# Reshaping a minibinder for sigma factor SigS

The target is RNA polymerase sigma factor SigS from Caldisericum exile.

Target sequence: MESINNLSELLKLAKAHDRNAQEEILEIYTPFIKKIVRYYGLFLSKEDKDDLYLEALLAALKSIDAYNENHGSFENFLFINVRNRILDFLRKRKFEVPLEEAISKIYDFENEVEVKEEIDEFKKTLTPRELKVFELYLDGLKIGEIANVLSEDYKSIDNAIQRIKKKAKQFINTPK

Starting minibinder: MKLTKEERKEANRAFSQAVIEAVAESGKPTAREVFELAKEILVKSGKYTKEEAEEVKEAFLLQ

Folding the sequences together gives this model.
């Protein structure tokens, strides 16, 4: 498997509105964007998660257009913009966005890679079994698929997800 | 179901491009409007039926 273009060349083409370049960049980062949306959308209905995903995609496309090397790495620039758009969406829809997250956003401004770090820190609050479930959920597996992979029944996995949701709510509300 | 692994990859890329095009064509779209327009773009291409485009959309969404 060979890459004909590196990311820098793809970004230049995408800024010139080359739709294939835009799609290639989006394809590279779609798995990460989906994980971010699944994390922040853990409490949301499917309809609201779909809306959140669209907001994240729009932020990603704007980031591709706006990026230059003065912003640091593209990955960091992308994740910051996607995270900010997600948080704005959640605030506008009156979803419970913890006050600690608003304060954390202010302090986190100086550490531009915090989305990945926040998820990794949350994982540390989970039991080993909860972590296995959560990682499969973040990869997009449905409850039935998780149950099959882990050799457990559907209800057992659903219960684990409910416990993960409760821990995530507490984690987001805890000052860091 | 009816698509091979390679055909599903191609369909997913096609839908991704349709979403990008739908965003570029729409003023201030809702998520629903963008995804519905992306389905229409797939059907207009002649490669997908309405039923296939719906299946591709569902696989693309956050499941």
């Amino acid at each position: 498997m060979e890459s004909i273009n590196n990311l820098s060349e793809l970004l230049k083409l995408a800024k010139a509105h080359d739709r294939n370049a835009q799609e290639e960049i989006l394809e590279i980062y779609t798995p990460f964007i989906k994980k971010i949306v699944r994390y922040y959308g853990l409490f949301l209905s499917k309809e609201d998660k779909d809306d959140l995903y669209l907001e994240a995609l729009l932020a990603a496309l704007k980031s591709i257009d706006a990026y230059n090397e003065n912003h640091g790495s593209f990955e960091n620039f992308l994740f910051i913009n996607v995270r900010n758009r997600i948080l704005d969406f959640l605030r506008k829809r009156k979803f419970e966005v913890p006050l600690e997250e608003a304060i954390s956003k202010i302090y986190d401004f100086e550490n531009e890679v915090e989305v990945k770090e926040e998820i990794d820190e949350f994982k540390k609050t989970l039991t080993p079994r909860e972590l296995k479930v959560f990682e499969l959920y973040l990869d997009g597996l449905k409850i039935g698929e998780i149950a099959n992979v882990l050799s457990e029944d559907y209800k057992s996995i659903d219960n684990a997800i409910q416990r993960i949701k409760k821990k995530a709510k507490q984690f987001i509300n805890t000052p860091k | 179901m009816k698509l091979t692994k390679e055909e599903r990859k191609e369909a997913n890329r096609a839908f991704s491009q349709a979403v990008i095009e739908a965003v570029a064509e729409s003023g201030k779209p809702t998520a629903r409007e963008v995804f519905e327009l992306a389905k229409e773009i797939l059907v207009k291409s002649g490669k997908y039926t309405k039923e296939e485009a719906e299946e591709v959309k569902e696989a693309f969404l956050l499941q």

All structures and changes in binding described here are computed predictions, unconfirmed by measurement.

## The binder's first helix and tail

The first mutant combines I20L, E21F, A31G and E58Y. In helix 1 of the binder, Ile20 rests against target Arg19, Gln22, Glu23, Leu26 and Leu61, while Glu21 grazes that arginine. Binder Ala31, in helix 2, meets target Asp51 and Leu54, and binder Glu58, in helix 3, pairs with target Lys46. Together the substitutions are predicted to reduce affinity sharply. No reliable bound structure emerges, so the cause is unclear, and the starting design remains the current lead.

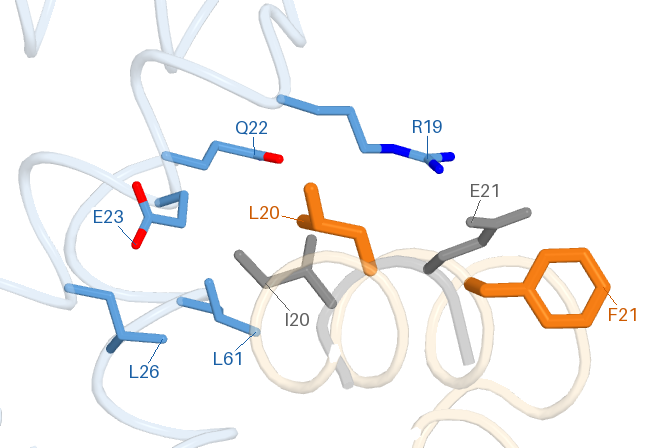
I20L and E21F overlaid on the starting pose, with old side chains gray, new ones orange, and target Arg19, Gln22, Glu23, Leu26 and Leu61 blue. Each close-up shows one of several predicted models, with close polar atoms joined by dashes; the discussion ignores those that don't recur across predictions.

The next mutant carries N12I and R13K in helix 1, with L61R and Q63G in the C-terminal tail. Binder Asn12 has no steady partner, while Arg13 touches target Glu23 and pairs with target Glu27. Binder Leu61 and Gln63 lie against target Asp50 and Lys142, respectively. Think of this set as a large predicted upgrade to binding, and it becomes the current lead.

Binder Arg61 now forms a salt bridge with target Asp50, and Lys13 keeps the bridge to target Glu27. Binder Ala31 gains a backbone hydrogen bond to target Asp51, although helix 1 sheds some contacts. A positive charge suits an acidic neighbor better than leucine does, which may explain part of the gain.

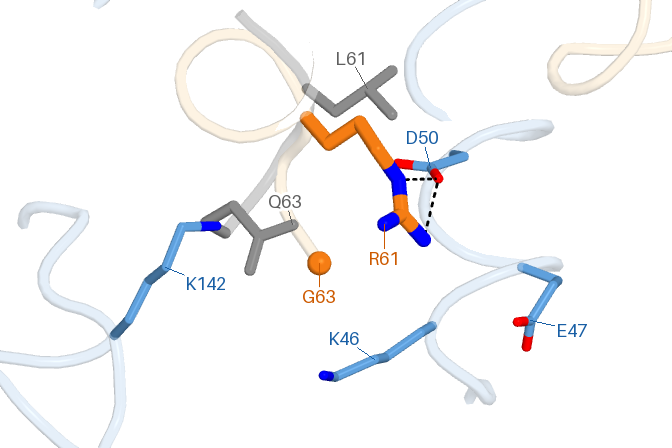
L61R and Q63G with target Lys46, Glu47, Asp50 and Lys142.

## The second helix and the loops

Now consider Q17L, E21N, A31K and F35L. Binder Gln17 only brushes target Arg19 and Glu23, and binder Glu21 has no lasting contact. In helix 2, Ala31 sits against target Asp50, Asp51 and Leu54, and Phe35 against target Asp50. There is reason to expect much weaker binding, so the current lead stands. The mutant cannot be placed with confidence. Lysine may be too large for the alanine's niche despite the nearby acids, but its effect is not isolated.

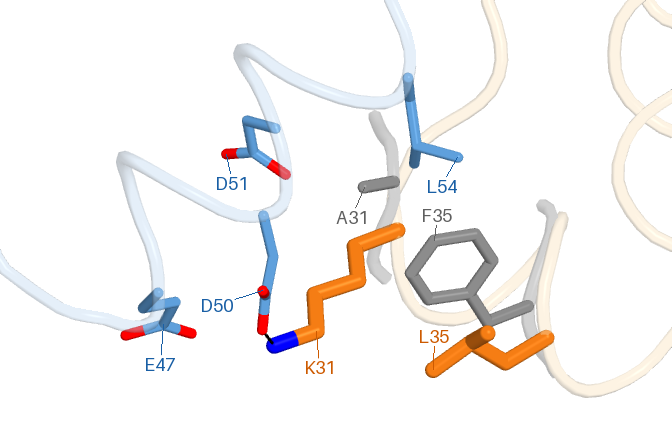
A31K and F35L with target Glu47, Asp50, Asp51 and Leu54.

E21K and G63R add positive charge at two binder positions: Glu21, which lacks a partner, and Gly63, which skims target Lys46 and Lys142. The expectation is that the pair greatly weakens binding, and it is dropped. No dependable complex is obtained, though repulsion between the new arginine and those lysines is plausible.

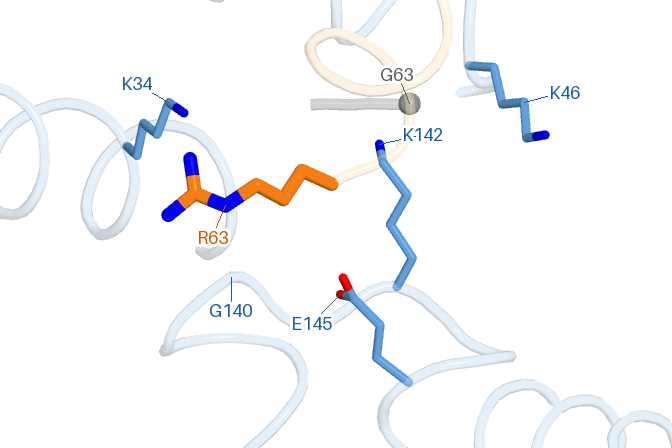
G63R overlaid on the lead's pose, near target Lys34, Lys46 and Lys142.

T30Y and L62W bring aromatic rings into the binder's loops. Thr30 lightly touches target Asp51 and Leu54, whereas Leu62 nestles among target Lys34, Val37, Arg38 and Tyr53. Relative to the current lead, the pair is predicted to strongly disfavor complex formation and is discarded. Its contacts are uncertain, but tryptophan may overfill the space that leucine occupies.

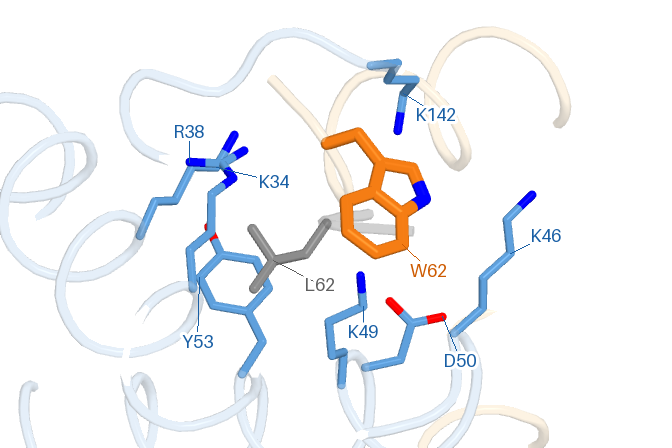
L62W overlaid on the lead's pose, near target Lys34, Arg38, Lys49 and Tyr53.

Another mutant joins I20A, E21R, A31K and R61H. Binder Ile20 touches target Leu61, binder Glu21 is free, and binder Ala31 and Arg61 hold the acidic patch around target Asp50. In the model, these substitutions render the binder far less sticky, and none is kept. With no trustworthy pose, crowding at position 31 and loss of the arginine's salt bridge are only possible causes.

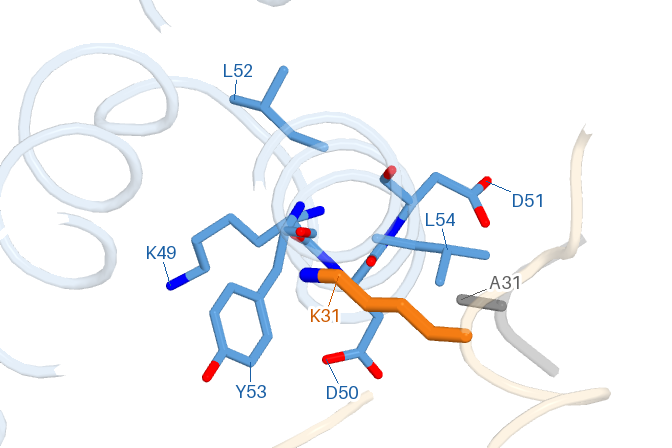
A31K overlaid on the lead's pose, near target Asp50, Asp51 and Leu54.

## The first and third helices and the adjoining tail

K13A, E21D, V23I and F60R come next. Binder Lys13 pairs with target Glu27, while binder Glu21 remains unengaged. Binder Val23 contacts target Leu54 and Leu58, and binder Phe60 contacts target Tyr53 and Leu57. The mutant is computed to be strongly affinity-reducing and is set aside. No convincing complex forms in the model, perhaps because a salt bridge disappears just as a charge enters a nonpolar contact.

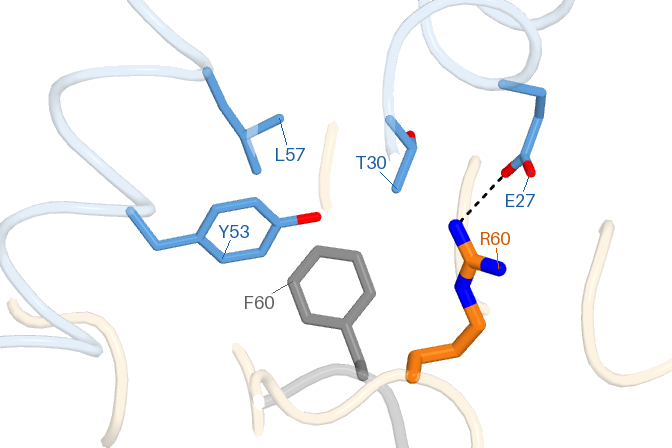
F60R with target Glu27, Thr30, Tyr53 and Leu57.

F60A and G63A put alanine in place of both the ring lying on target Tyr53 and Leu57 and the glycine near target Lys46 and Lys142. This pair amounts to a large predicted downgrade and is not retained. The bound arrangement is unresolved, but a methyl group probably cannot cover the surface that a phenyl ring buries.

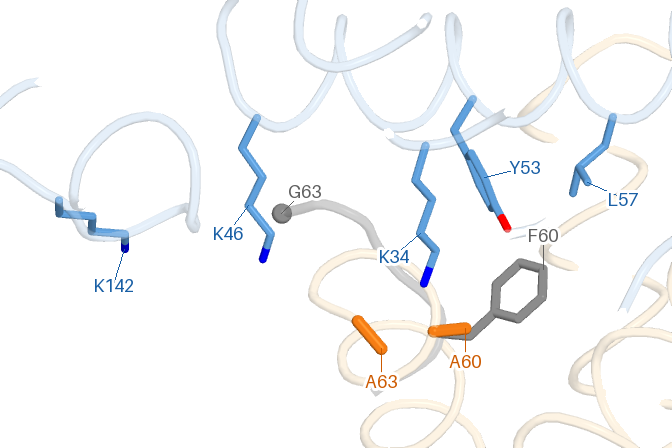
F60A and G63A with target Lys34, Lys46, Tyr53, Leu57 and Lys142.

Q17R alters a single residue of helix 1, a glutamine in glancing contact with target Arg19 and Glu23. There is reason to expect stronger binding, and this mutant becomes the current lead. Binder Arg17 lies against target Glu23 and forms a salt bridge with it. The longer, positively charged side chain apparently turns a marginal contact into a useful one.

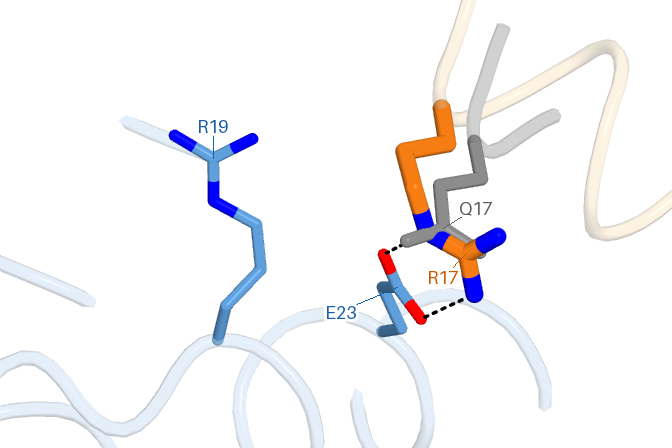
Q17R with target Arg19 and Glu23.

On this background, F60L and G63T change the binder's phenylalanine on target Tyr53 and Leu57 and its glycine beside target Lys142. The prediction is that they weaken binding greatly, leaving the current lead in place. No secure pose is found. Leucine is hydrophobic too, so the ring's size or shape may matter, although the threonine could also be responsible.

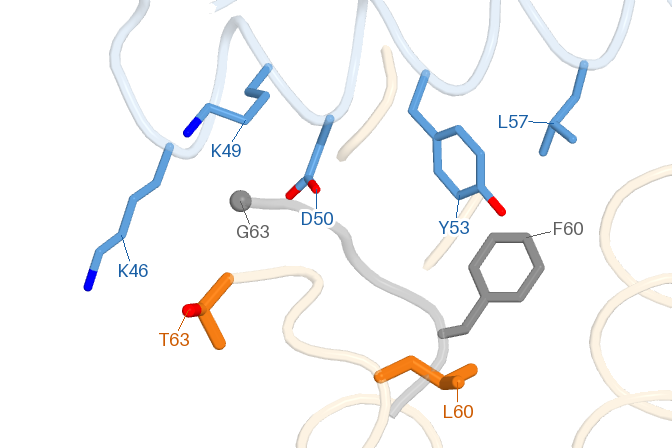
F60L and G63T overlaid on the lead's pose, near target Lys46, Lys49, Tyr53 and Leu57.

R61Y replaces only the tail arginine that pairs with target Asp50. Compared with the current lead, it strongly disfavors the modelled complex and is rejected. The tyrosine's contacts cannot be assigned, but here the loss belongs to one position. A neutral ring cannot form the salt bridge, which suggests that charge is much of Arg61's value to the binder.

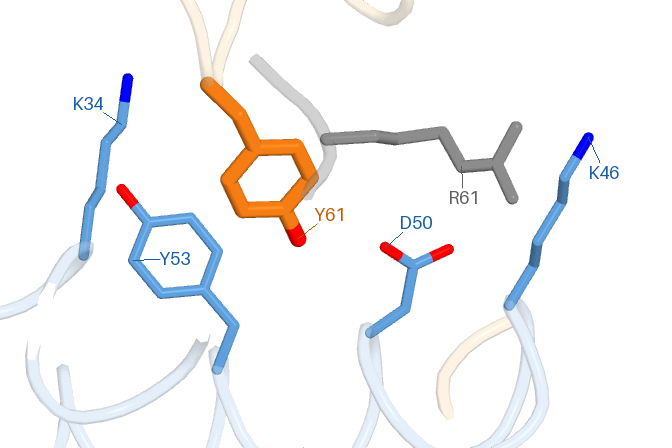
R61Y overlaid on the lead's pose, near target Lys34, Lys46, Asp50 and Tyr53.

## Along the first helix and around the rim

K9I and I20E both fall in helix 1, where Lys9 has no regular partner and Ile20 touches target Leu61. They render the binder stickier in the prediction, and the mutant becomes the current lead.

The binder shifts on the target, with Ile9 against target Glu24 and Glu27, and Glu20 in a salt bridge with target Arg19. Binder Lys5 and Arg8 gain bridges to target Glu24 and Glu27, respectively, while binder Lys13 and Arg17 lose theirs. The benefit may come from this reseating as a whole, and neither substitution can claim it alone.

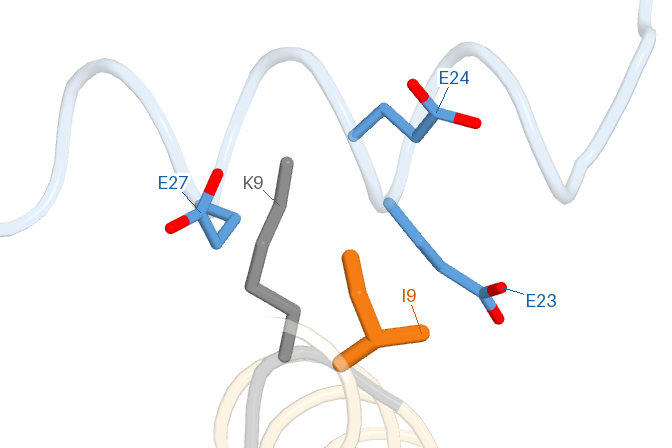
K9I with target Glu23, Glu24 and Glu27, the earlier binder overlaid on the mutant's pose.

I12L and K28R follow. In the shifted pose, binder Ile12 contacts target Glu23, Leu26 and Glu27. Binder Lys28 runs along the target loop of Glu96, Val97 and Pro98, pairing with the glutamate. The combination is predicted to lower affinity steeply and is dropped. Leu12 loses touch with target Glu23, and Arg28 holds no steady contact. Since hydrophobicity and charge are conserved, side-chain shape seems to matter at one or both sites.

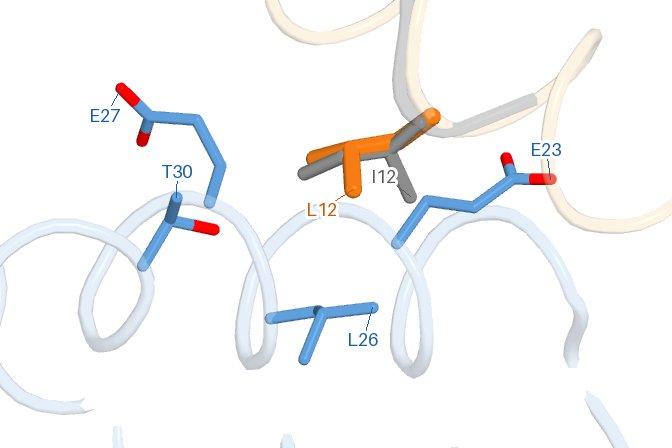
I12L with target Glu23, Leu26, Glu27 and Thr30.

Take next I12H, G27Y, T30K and F60H. Binder Ile12 lies around target Leu26, binder Gly27 shares a backbone hydrogen bond with target Leu99, and binder Thr30 grazes target Asp51 and Leu54. Binder Phe60 meets target Leu57 and hydrogen-bonds through its backbone to target Tyr53. Think of the set as a major predicted downgrade, so the current lead stays. The complex is poorly defined, but two more polar histidines may fit badly where hydrophobic side chains sat.

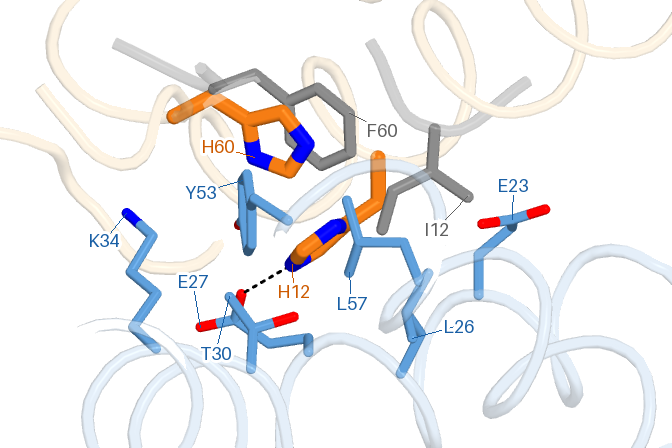
I12H and F60H with target Glu23, Leu26, Glu27, Tyr53 and Leu57.

K5R and G63Y alter opposite ends of the binder. Lys5 pairs with target Glu24, and the backbone of Gly63 now hydrogen-bonds to target Lys142. Much weaker binding is expected, and neither substitution is kept. Arg5 bridges to both target Glu24 and Glu27, while Tyr63 trades the hydrogen bond for contact with target Lys49. These contacts do not readily explain so large a loss.

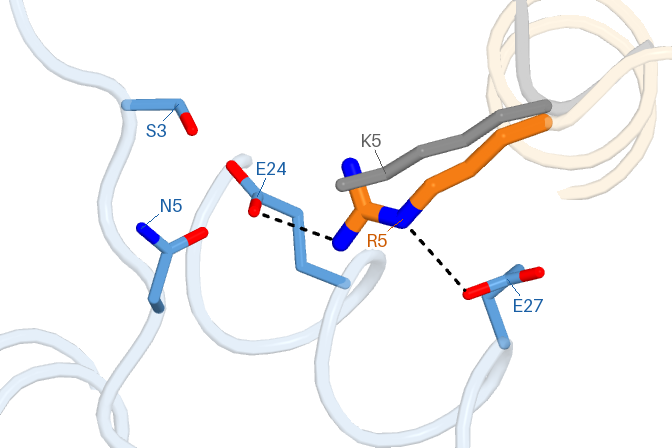
K5R with target Ser3, Asn5, Glu24 and Glu27.

## The target's leucine patch and the binder's tail

V19A, E20D, T30V and L62H are tested together. Binder Val19 touches target Leu58, binder Glu20 pairs with target Arg19, and binder Thr30 skims target Asp51 and Leu54. Binder Leu62 sits among target Lys34, Val37, Arg38, Lys49 and Tyr53. The calculation suggests that binding weakens severely, and the mutant is discarded. It has no credible pose, but the shorter side chains may miss their partners, and histidine may suit the leucine's pocket poorly.

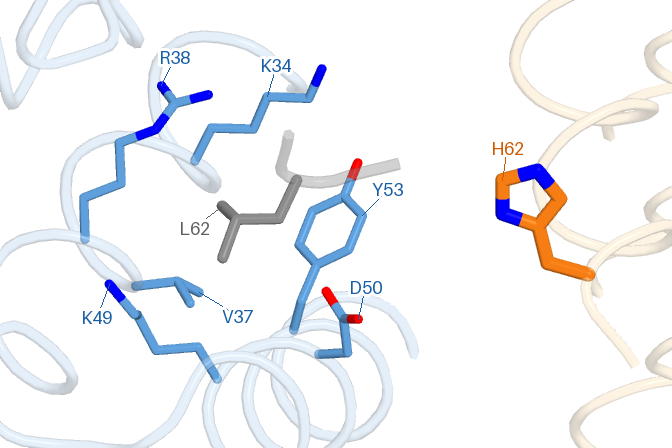
L62H overlaid on the lead's pose, near target Lys34, Val37, Arg38, Lys49 and Tyr53.

The next combination is R8K, F35M, A59S and F60A. Binder Arg8 pairs with target Glu27, and binder Phe35 leans on target Tyr53. In helix 3, Ala59 hydrogen-bonds through its backbone to target Lys34, and Phe60 covers target Leu57. Relative to the current lead, complex formation is predicted to be far less favorable, so the set is abandoned. No firm structure is available, though removing both rings plausibly strips away nonpolar packing.

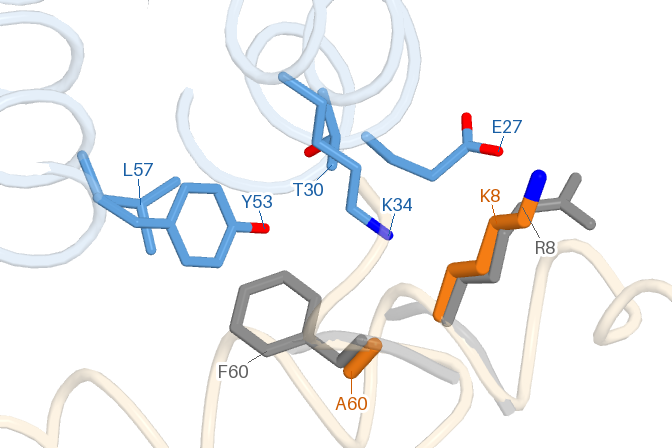
F60A and R8K overlaid on the lead's pose, near target Glu27, Tyr53 and Leu57.

G63Q restores the original terminal residue, replacing the glycine whose backbone bonds to target Lys142. It leaves the modelled binder about as sticky as before, and the current lead is retained. Gln63 makes no steady contact, and binder Lys28 and Pro29 lose some hold on the target loop. Those interactions appear dispensable here, and Q63G may have contributed little to the earlier gain.

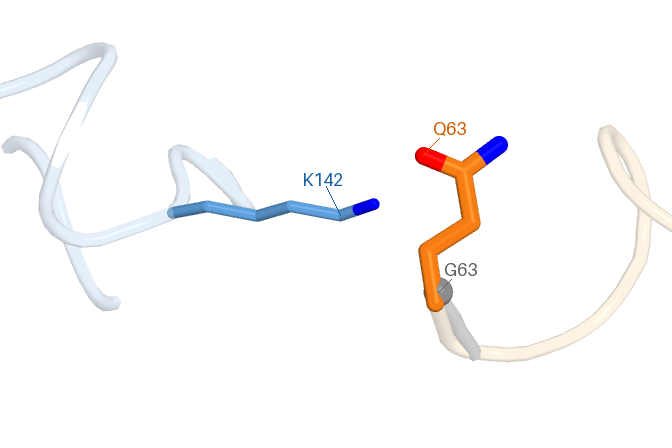
G63Q with target Lys142.

V34S changes the helix 2 valine that rests on target Leu54. It is predicted to be strongly affinity-reducing and is not adopted. Ser34 scarcely reaches the leucine, and the pose shifts: binder Arg17 regains its bridge to target Glu23 but approaches the like charge of target Arg19, while binder Lys5 and Arg8 lose their bridges. This small hydrophobic contact probably helps position the whole binder.

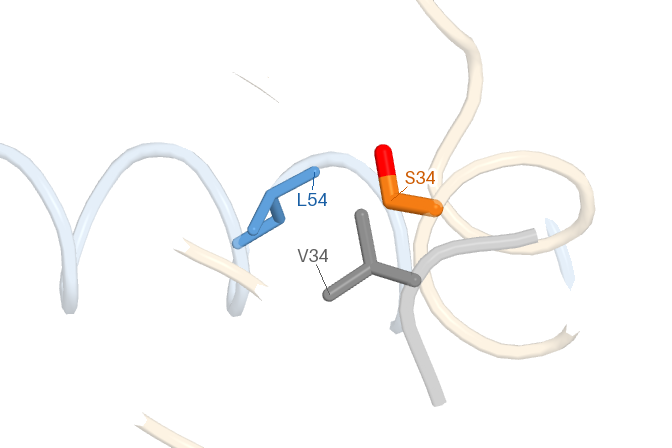
V34S with target Leu54.

## What SigS wants from a binder

The best design carries K9I, N12I, R13K, Q17R, I20E, L61R and Q63G. It has a confidently modelled interface and is predicted to bind far better than the start.

Final sequence: MKLTKEERIEAIKAFSRAVEEAVAESGKPTAREVFELAKEILVKSGKYTKEEAEEVKEAFRLG

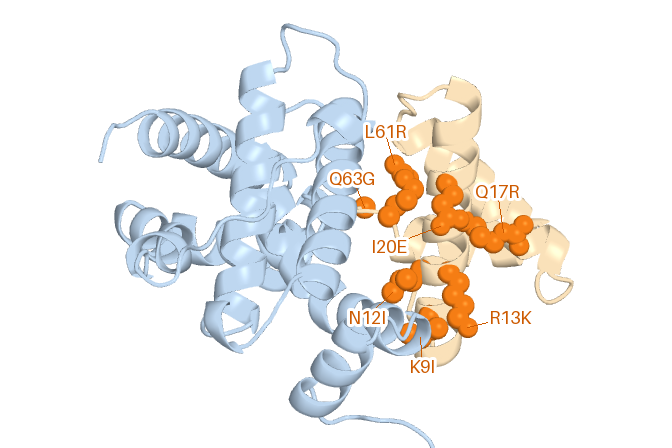
The final complex, with the target pale blue, the binder pale orange and side chains that differ from the start as orange spheres.

The predictions favor a hydrophobic center flanked by complementary charges. Single substitutions give the clearest evidence: binder position 34 prefers nonpolar valine to serine against target Leu54, and position 61 prefers arginine to tyrosine beside target Asp50. Arginine also helps at position 17, although its salt bridge is absent from the final pose.

Other preferences rest on contacts and combined substitutions. Binder Phe15, Val19, Phe35 and Phe60 cover the patch formed by target Tyr53, Leu54, Leu57 and Leu58, while binder Leu62 fits beside target Val37. Helix 1 presents Lys5, Arg8, Ile9 and Ile12 to the target stretch from Glu23 to Glu27, and offers acidic Glu20 to target Arg19. Small Ala31 lets the binder's backbone approach target Asp51, and binder Gly27, Lys28 and Pro29 follow the target loop from Glu96 to Leu99.

The predictions argue against giving up the charge at binder position 61 or the nonpolar contact at 34. More tentatively, they discourage replacing Phe60 or Leu62 and placing a long side chain at 31. Even conservative substitutions deserve caution, since preserving charge or hydrophobicity does not ensure that predicted binding is preserved.